Changes to a minibinder against a Neisseria HK97 gp10 family phage protein

The target was an HK97 gp10 family phage protein from Neisseria, possibly a single domain of it.

Target sequence: MTTVKIEGADKLLKLLQELPKELTQNKRGGVAAKSLRKGANVILKEERRTLARAIQINGDDSTGLLLKNLKVRRKKYDGKGEHMTIGVGNKRYPDTPGRKDRTTRLNGQRLEYGTSQQKATPWVRPAFEAKAEEAIQTTVQSLSNDLDHLARKHLK

Starting binder sequence: MKIDDPRFFGLFDDANDFARDLIELVFDPDADPEEYTKRFAENVEELREAIKKLSEEELQEFLRMFKKSIQENLKMGLELPARRFRRRLDRR

Here is the predicted structure of the unmutated complex.
Amino acid sequence: MTTVKIEGADKLLKLLQELPKELTQNKRGGVAAKSLRKGANVILKEERRTLARAIQINGDDSTGLLLKNLKVRRKKYDGKGEHMTIGVGNKRYPDTPGRKDRTTRLNGQRLEYGTSQQKATPWVRPAFEAKAEEAIQTTVQSLSNDLDHLARKHLK
Amino acid sequence: MKIDDPRFFGLFDDANDFARDLIELVFDPDADPEEYTKRFAENVEELREAIKKLSEEELQEFLRMFKKSIQENLKMGLELPARRFRRRLDRR
């Protein structure tokens, strides 16, 4: 006579014991980081669209560096917590010697908030407002799918 | 499954506690991952005998509730940073 309790319980216990490692593996951050990146990419895709529009209206990105440096980046707080940022890297535009204010990050900020001489053309806010809920649901669904995969692996 | 069984009722709370602890491990920059992993392993060990007594139906319900709690805690953990970011955007 085979009891389902013996077989299932040991596997559930093994799944629970393995979850912290599976979620936060040192390299690439594991299942949690994978899921967060999928959610962040939803916002990134929309930010690329709104940024391109802002550049067309009001920006100076003749080199293409602003859009090229808009990326999802993983940040890890000295081994604590998973964190994804979506933003423009801080690259200096070519042929601007001595111009510390000619960077992609400052250009993106000027487009978003404007200056005394430049009307704002927001690109982060409308992308975030349009896609934040979808990004959260994508992250939740991705993690749920990976947990189902891990459960099948340990529960047969 | 009997909803008023003290053992099963406690397992609902434990599934939610496990889910919360895992999500805090992911998001809390102040958490020590080694301490959280150790505490999580100790909590699992404390439940070993109770889990072994569960029927197959009860095991599946525990897993279902654990997954649902993970989803809910993850959603909450993502919504707070999103609200904070929106406030920063509104200042301009």

All structures and binding effects described here were predicted by computation, not measured.

Mutant 1. Phe85→Trp, in the binder's C-terminal loop, came out behind the starting sequence in the prediction. Phe85 had rested against target Val124 and Phe128, whereas the tryptophan mutant could not be placed on the target with confidence. The larger indole may have fitted this hydrophobic patch poorly, although there were no reliable new contacts to confirm that. The starting design remained the parent sequence.

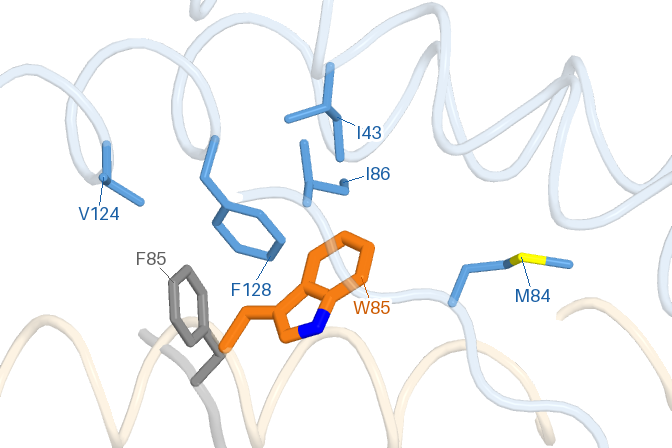
Phe85→Trp near target Ile43, Val124 and Phe128, with the old side chain in gray, the new one in orange and target residues in blue. Throughout, dashed lines are the polar contacts of just the one model drawn; the description keeps to bonds found in a majority of the models.

Mutant 2. Gly10→Glu, Val44→Ile, Lys75→Leu and Asp90→Phe together ranked far lower than the parent sequence and were dropped. Asp90, in the C-terminal loop, had formed a salt bridge with target Arg125, and Val44 in helix 2 had met target Leu16 and Gln17. Lys75 in helix 3 had only grazed the target, and the loop residue Gly10 had no stable partner. The mutant gave no dependable binding arrangement. Losing the charge pair was a plausible cause, but its effect could not be separated from the other changes.

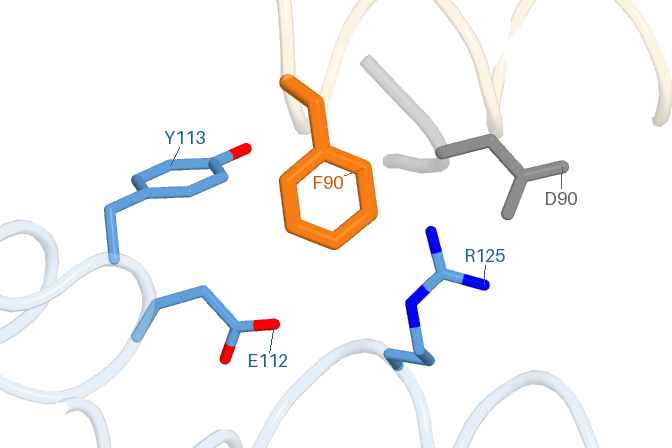
Asp90→Phe, overlaid on the parent's pose, with target Glu112, Tyr113 and Arg125.

Mutant 3. With Ala31→Leu, Phe62→Val, Lys67→Leu and Lys75→Arg, the modelled interface deteriorated, and the parent sequence was kept. In helix 3, Phe62 had covered target Leu12 and Leu16, while Lys67 had paired with target Asp148. Binder Lys75 and the loop residue Ala31 had made only glancing contacts. Valine offers less nonpolar surface than phenylalanine, and leucine cannot form a salt bridge, so either loss could have mattered. The mutant's position was too uncertain to tell.

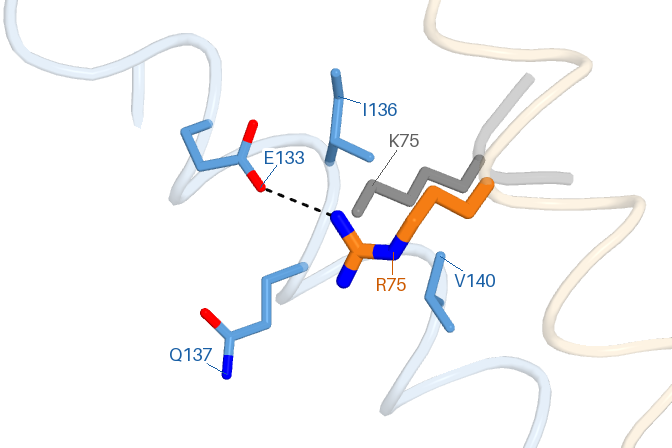
Lys75→Arg with target Glu133, Ile136, Gln137 and Val140.

Mutant 4. Leu59→Trp and Arg92→Val were predicted to diminish binding greatly and were not retained. Leu59 in helix 3 had sat against target Gly8, Ala9 and Leu12, and the terminal Arg92 against target Tyr113. No trustworthy complex emerged for the mutant. Glycine and alanine allow a neighbouring helix to approach closely, so tryptophan may have lacked room there, though the shorter side chain at the binder's end could also have contributed.

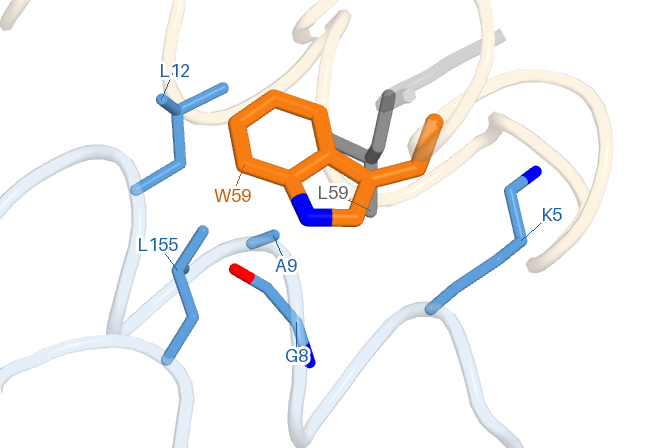
Leu59→Trp, superimposed on the parent's pose, with target Gly8, Ala9, Leu12 and Leu155.

Mutant 5. The combination of Phe40→Leu, Val44→Ile, Leu54→Met and Phe85→His fell far behind in the prediction and was set aside. In helix 2, Phe40 had contacted target Leu16 and Pro20, and Val44 target Leu16 and Gln17. In the loops, Leu54 had brushed target Lys5 and Phe85 had met target Val124 and Phe128. The new contacts could not be established. Reshaping adjacent side chains over target Leu16 may have spoiled their fit, and histidine may have been too polar to replace Phe85.

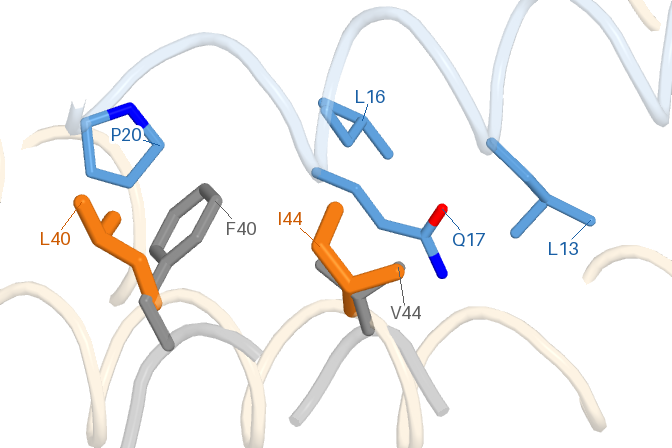
Val44→Ile and Phe40→Leu, laid onto the parent's pose, with target Leu13, Leu16, Gln17 and Pro20.

Mutant 6. Leu54→Glu ranked about level with the parent sequence and was not adopted. Leucine at this loop position had only just reached target Lys5, and glutamate made no lasting contact despite carrying the opposite charge to that lysine. Elsewhere, binder Val26 exchanged packing against target Glu82 for target Leu23, and binder Leu25 lost target Thr24. Position 54 appeared to contribute little to the interface.

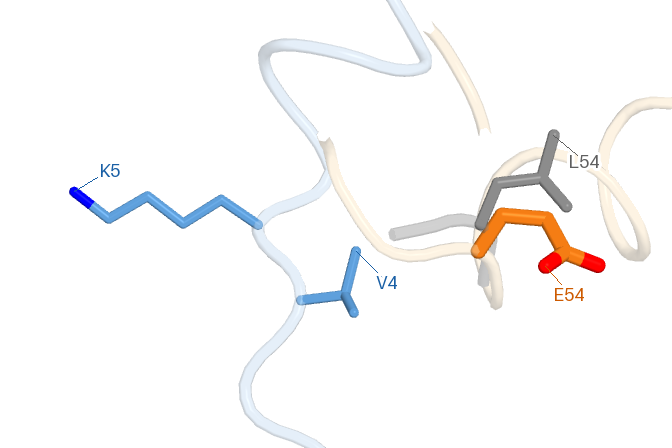
Leu54→Glu with target Val4 and Lys5.

Mutant 7. Leu25→Phe, Lys67→Arg, Gln71→Trp and Leu89→Pro made the modelled interface deteriorate sharply, so none was carried forward. Leu25 in helix 1 had lain against target Pro20 and Thr24. In helix 3, Lys67 had paired with target Asp148, and Gln71 had touched target Val140 and hydrogen-bonded to target Ser144. The backbone of loop residue Leu89 had bonded to target Arg125. With no reliable placement of the mutant, the cause stayed open: the larger rings may have crowded the interface, or proline, which is rigid and lacks an amide hydrogen, may have disturbed the loop.

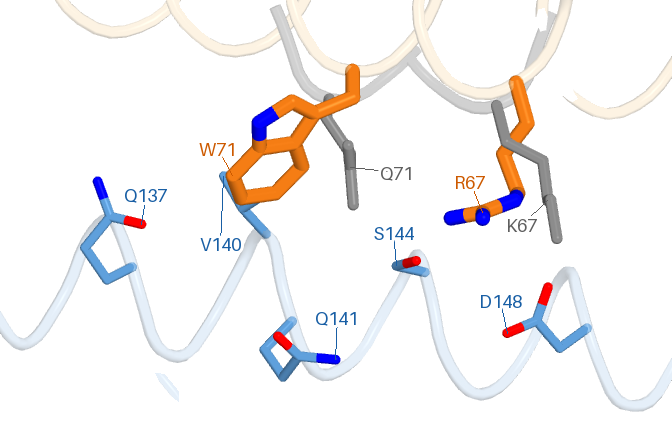
Gln71→Trp and Lys67→Arg, overlaid on the parent's pose, with target Val140, Ser144 and Asp148.

Mutant 8. Leu22→Met with Leu54→His ranked lower, leaving the parent sequence in place. Leu22 in helix 1 had nestled among target Leu19, Pro20 and Leu23, while Leu54 had been peripheral. The model did not settle on a convincing orientation for the mutant. Because position 54 had tolerated glutamate, replacing branched Leu22 with flexible methionine seemed the likelier cause, but neither change was tested alone.

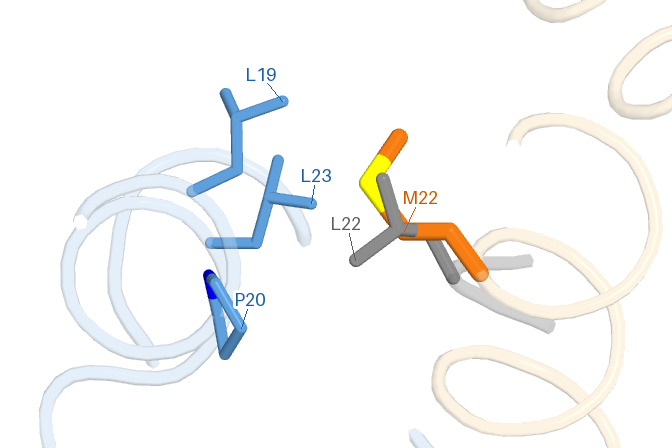
Leu22→Met with target Leu19, Pro20 and Leu23.

Mutant 9. Arg48→Lys and Lys52→Tyr, both in helix 2, came out ahead in the prediction, and this mutant became the parent sequence. Lys52 had skimmed target Lys5, Ala9 and Asp10. Tyr52 lay against target Ala9, Asp10 and Leu13 and hydrogen-bonded to that aspartate, while Lys48 touched target Leu13 more lightly than arginine had. Binder Leu63 gained target Ala151, and binder Phe18 lost target Leu16. Tyrosine's ring and hydroxyl seemed suited to a nonpolar patch with an acidic edge, although the gain could be assigned only to the pair.

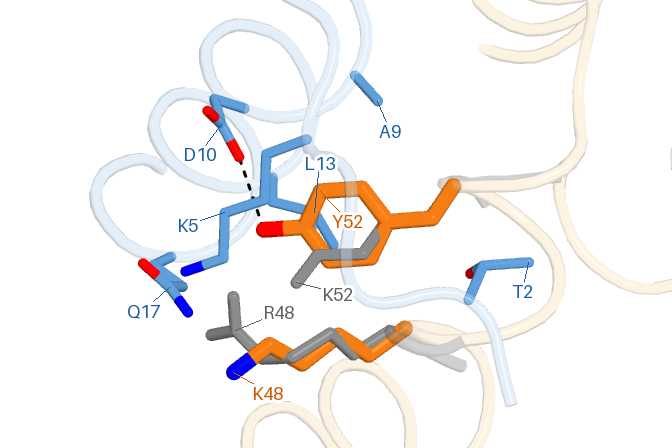
Lys52→Tyr and Arg48→Lys with target Lys5, Ala9, Asp10 and Leu13.

Mutant 10. Val26→Ala, Phe66→Leu, Pro81→Gln and Arg88→Pro were predicted to boost binding greatly, and all four entered the parent sequence. In helix 1, Ala26 gave up valine's contact with target Ala32 but kept the backbone-to-backbone hydrogen bond with target Glu82. In helix 3, Leu66 only grazed target Leu16 and Leu19, which phenylalanine had covered. Binder positions 81 and 88 had no steady target partner before or after. Binder Phe18 regained target Leu16, while binder Leu63, Lys67 and Phe85 lost packing against target Ala151, Asp148 and Val124, respectively. These contacts did not explain the gain. Removing a proline from helix 3 and adding one to the following loop may have favored the binder's own fold.

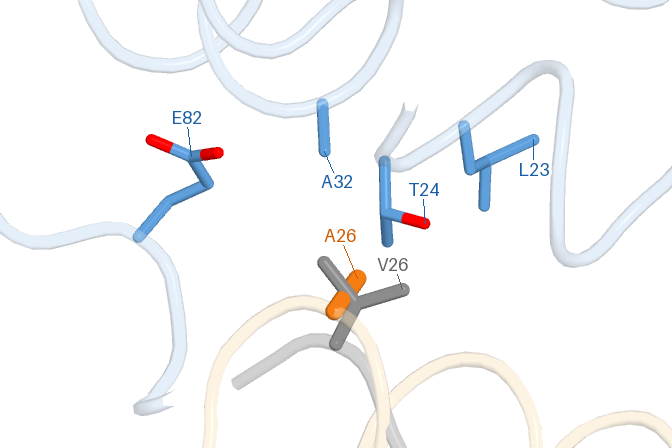
Val26→Ala with target Leu23, Thr24, Ala32 and Glu82.

Mutant 11. Arg91→Ser left predicted binding essentially unchanged and was not kept. Neither residue at this C-terminal loop position held a stable contact with the target. Binder Leu63 and Lys67 recovered their packing against target Ala151 and Asp148, and binder Arg86 lost target Phe128. The positive charge at position 91 therefore seemed dispensable.

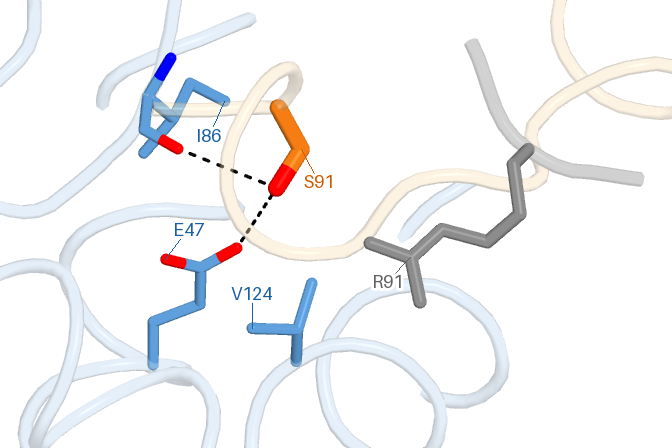
Arg91→Ser, with the parent binder laid onto the mutant's pose, and target Glu47, Ile86 and Val124.

Mutant 12. Phe40→Trp, in helix 2, came out about even in the prediction, so phenylalanine stayed. In this parent sequence Phe40 had leaned on target Pro20. Tryptophan also reached target Leu16 and Leu19 and hydrogen-bonded to the Leu16 backbone, but binder Phe18 lost its contact with that same leucine. The two aromatic side chains may have competed for one surface, cancelling any benefit.

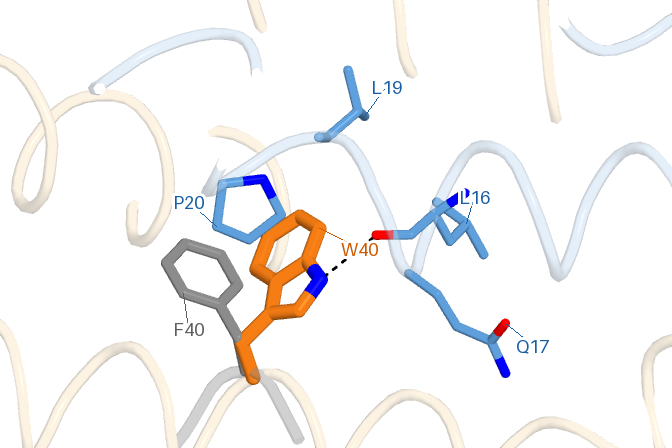
Phe40→Trp with target Leu16, Gln17, Leu19 and Pro20.

Mutant 13. Ala82→Leu, in helix 3, ranked much the same as the parent sequence, which was retained. Alanine had contacted target Phe128, whereas leucine met target Ala132 and Ile136. Binder Ala26 gained target Leu23 and binder Lys75 gained target Ile136, while binder Arg86 lost target Phe128. The longer side chain apparently traded one hydrophobic contact site for another of similar value.

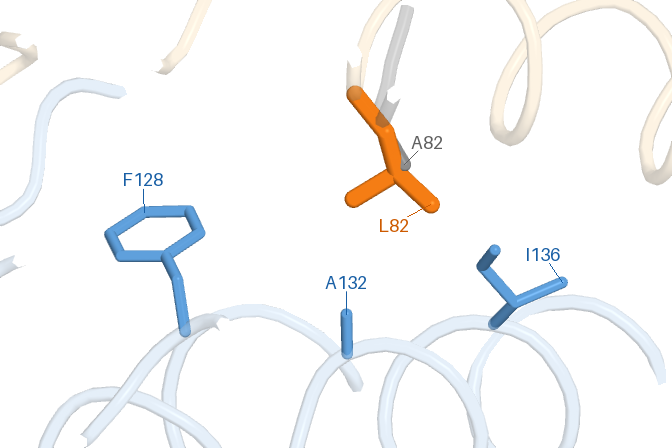
Ala82→Leu with target Phe128, Ala132 and Ile136.

Mutant 14. After Phe27→Tyr, Ile51→Lys, Ala82→Arg and Arg91→Lys, the modelled interface deteriorated severely, and the changes were discarded. Ile51 in helix 2 had fitted against target Ala9, Leu12 and Leu13, but lysine held none of them. Arg82 barely reached target Phe128, Ala132 and Glu133, and position 91 remained without a partner. Tyr27 in helix 1 kept phenylalanine's contacts with target Ala32, Leu36 and Glu82 and added a hydrogen bond to the Ala32 backbone. The binder shifted: its Tyr52 lost packing against target Asp10, its Phe40 gained target Leu16, and its Phe85 gained target Leu36 and Ile43. Placing charges against nonpolar surface, particularly at position 51, was a likely cause, though no single change was isolated.

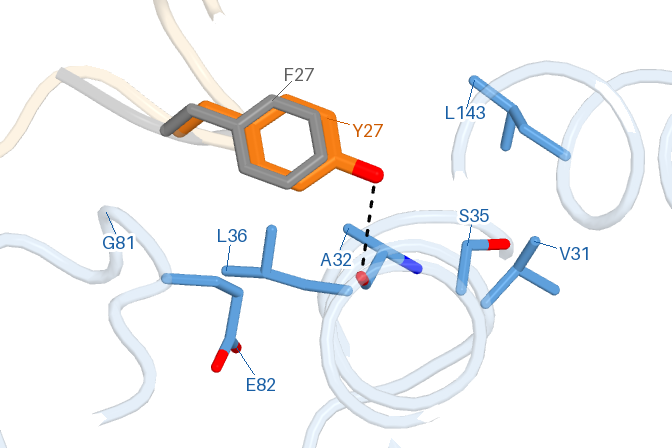
Phe27→Tyr with target Ala32, Ser35, Leu36 and Glu82.

Mutant 15. Phe18→Tyr, in helix 1, ranked higher and gave the new parent sequence. Phenylalanine had rested on target Leu16. Tyrosine kept that contact, extended to target Leu19 and hydrogen-bonded to the Leu16 backbone. Binder Ala26 gained target Leu23, and binder Asp28 formed a backbone-to-backbone hydrogen bond with target Gly81. Binder Phe27, Val44 and Arg86 lost packing against target Glu82, Leu16 and Phe128, respectively. As the only change, the added hydroxyl could take the credit. It probably helped by supplying a polar bond while preserving the ring's packing, which Trp40 had cost when it bonded to the same target residue.

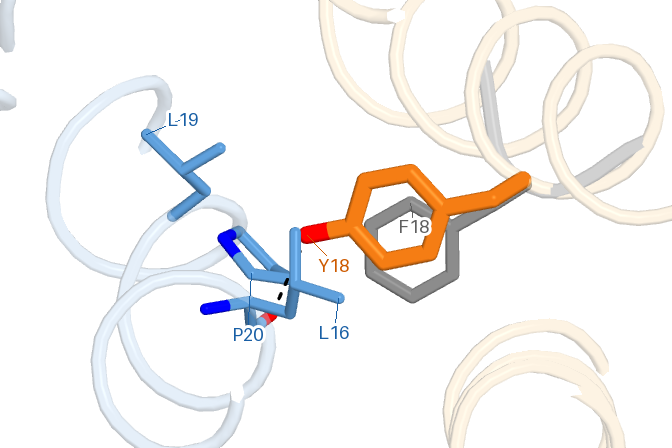
Phe18→Tyr with target Leu16, Leu19 and Pro20.

Mutant 16. Phe27→His, Pro29→Thr, Lys67→Gln and Asp90→Ile came out far behind in the prediction and were not adopted. Phe27 had lain against target Ala32 and Leu36, and Lys67 had hydrogen-bonded to target Ser144 and formed a salt bridge with target Asp148. In the loops, Pro29 had brushed target Lys80 and Gly81, while Asp90 no longer had a steady partner. The mutant could not be positioned reliably. A more polar ring at position 27 and the loss of charge at position 67 were both plausible causes.

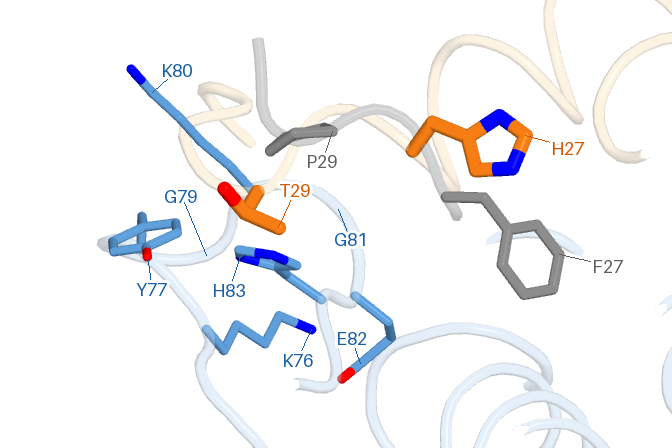
Phe27→His and Pro29→Thr, superimposed on the parent's pose, with target Gly79, Lys80, Gly81 and Glu82.

The best design overall was mutant 15, which ranked far higher than the start and had a confidently predicted interface. It carried Phe18→Tyr, Val26→Ala, Arg48→Lys, Lys52→Tyr, Phe66→Leu, Pro81→Gln and Arg88→Pro.

Final binder sequence: MKIDDPRFFGLFDDANDYARDLIELAFDPDADPEEYTKRFAENVEELKEAIYKLSEEELQEFLRMLKKSIQENLKMGLELQARRFRRPLDRR

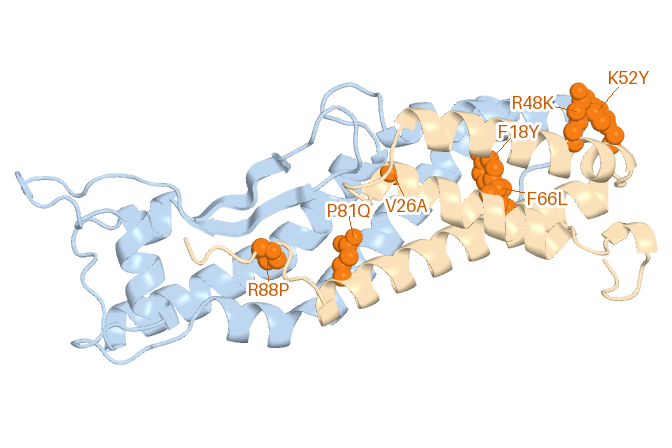
The whole final complex, with the target in pale blue, the binder in pale orange and side chains that differ from the start as orange spheres.

The predictions favored a binder that covered the target's surface from Gly8 to Thr24 with mostly nonpolar side chains, supplied here by Tyr18, Leu22, Leu25, Phe40, Ile51, Tyr52, Leu59 and Phe62. Tyrosine suited sites where a ring could pack beside a hydrogen-bond acceptor: binder position 18 at the target Leu16 backbone and, tested only together with Lys48, position 52 at target Asp10. Binder Phe27 covered target Ala32 and Leu36, flanked by backbone bonds from binder Ala26 and Asp28 to target Glu82 and Gly81, and a small side chain sufficed at position 26. Along the target helix from Ile136 to Asp148, the favored design used aliphatic Ile70, Leu74 and Leu78, with Gln71 bonding to target Ser144 and a positive Lys67 opposite target Asp148.

The predictions disfavored tryptophan at binder position 85 in the starting design. They also disfavored combinations that put charge at positions 51 and 82, added bulk at 25, 59 or 71, neutralized Lys67, or replaced Leu22 with methionine, Phe27 with histidine, or Phe40 or Phe62 with smaller residues, although none of those changes was tested alone. Single changes at the peripheral positions 54 and 91 made little predicted difference, as did larger hydrophobic residues at 40 and 82, which gained some contacts at the expense of others.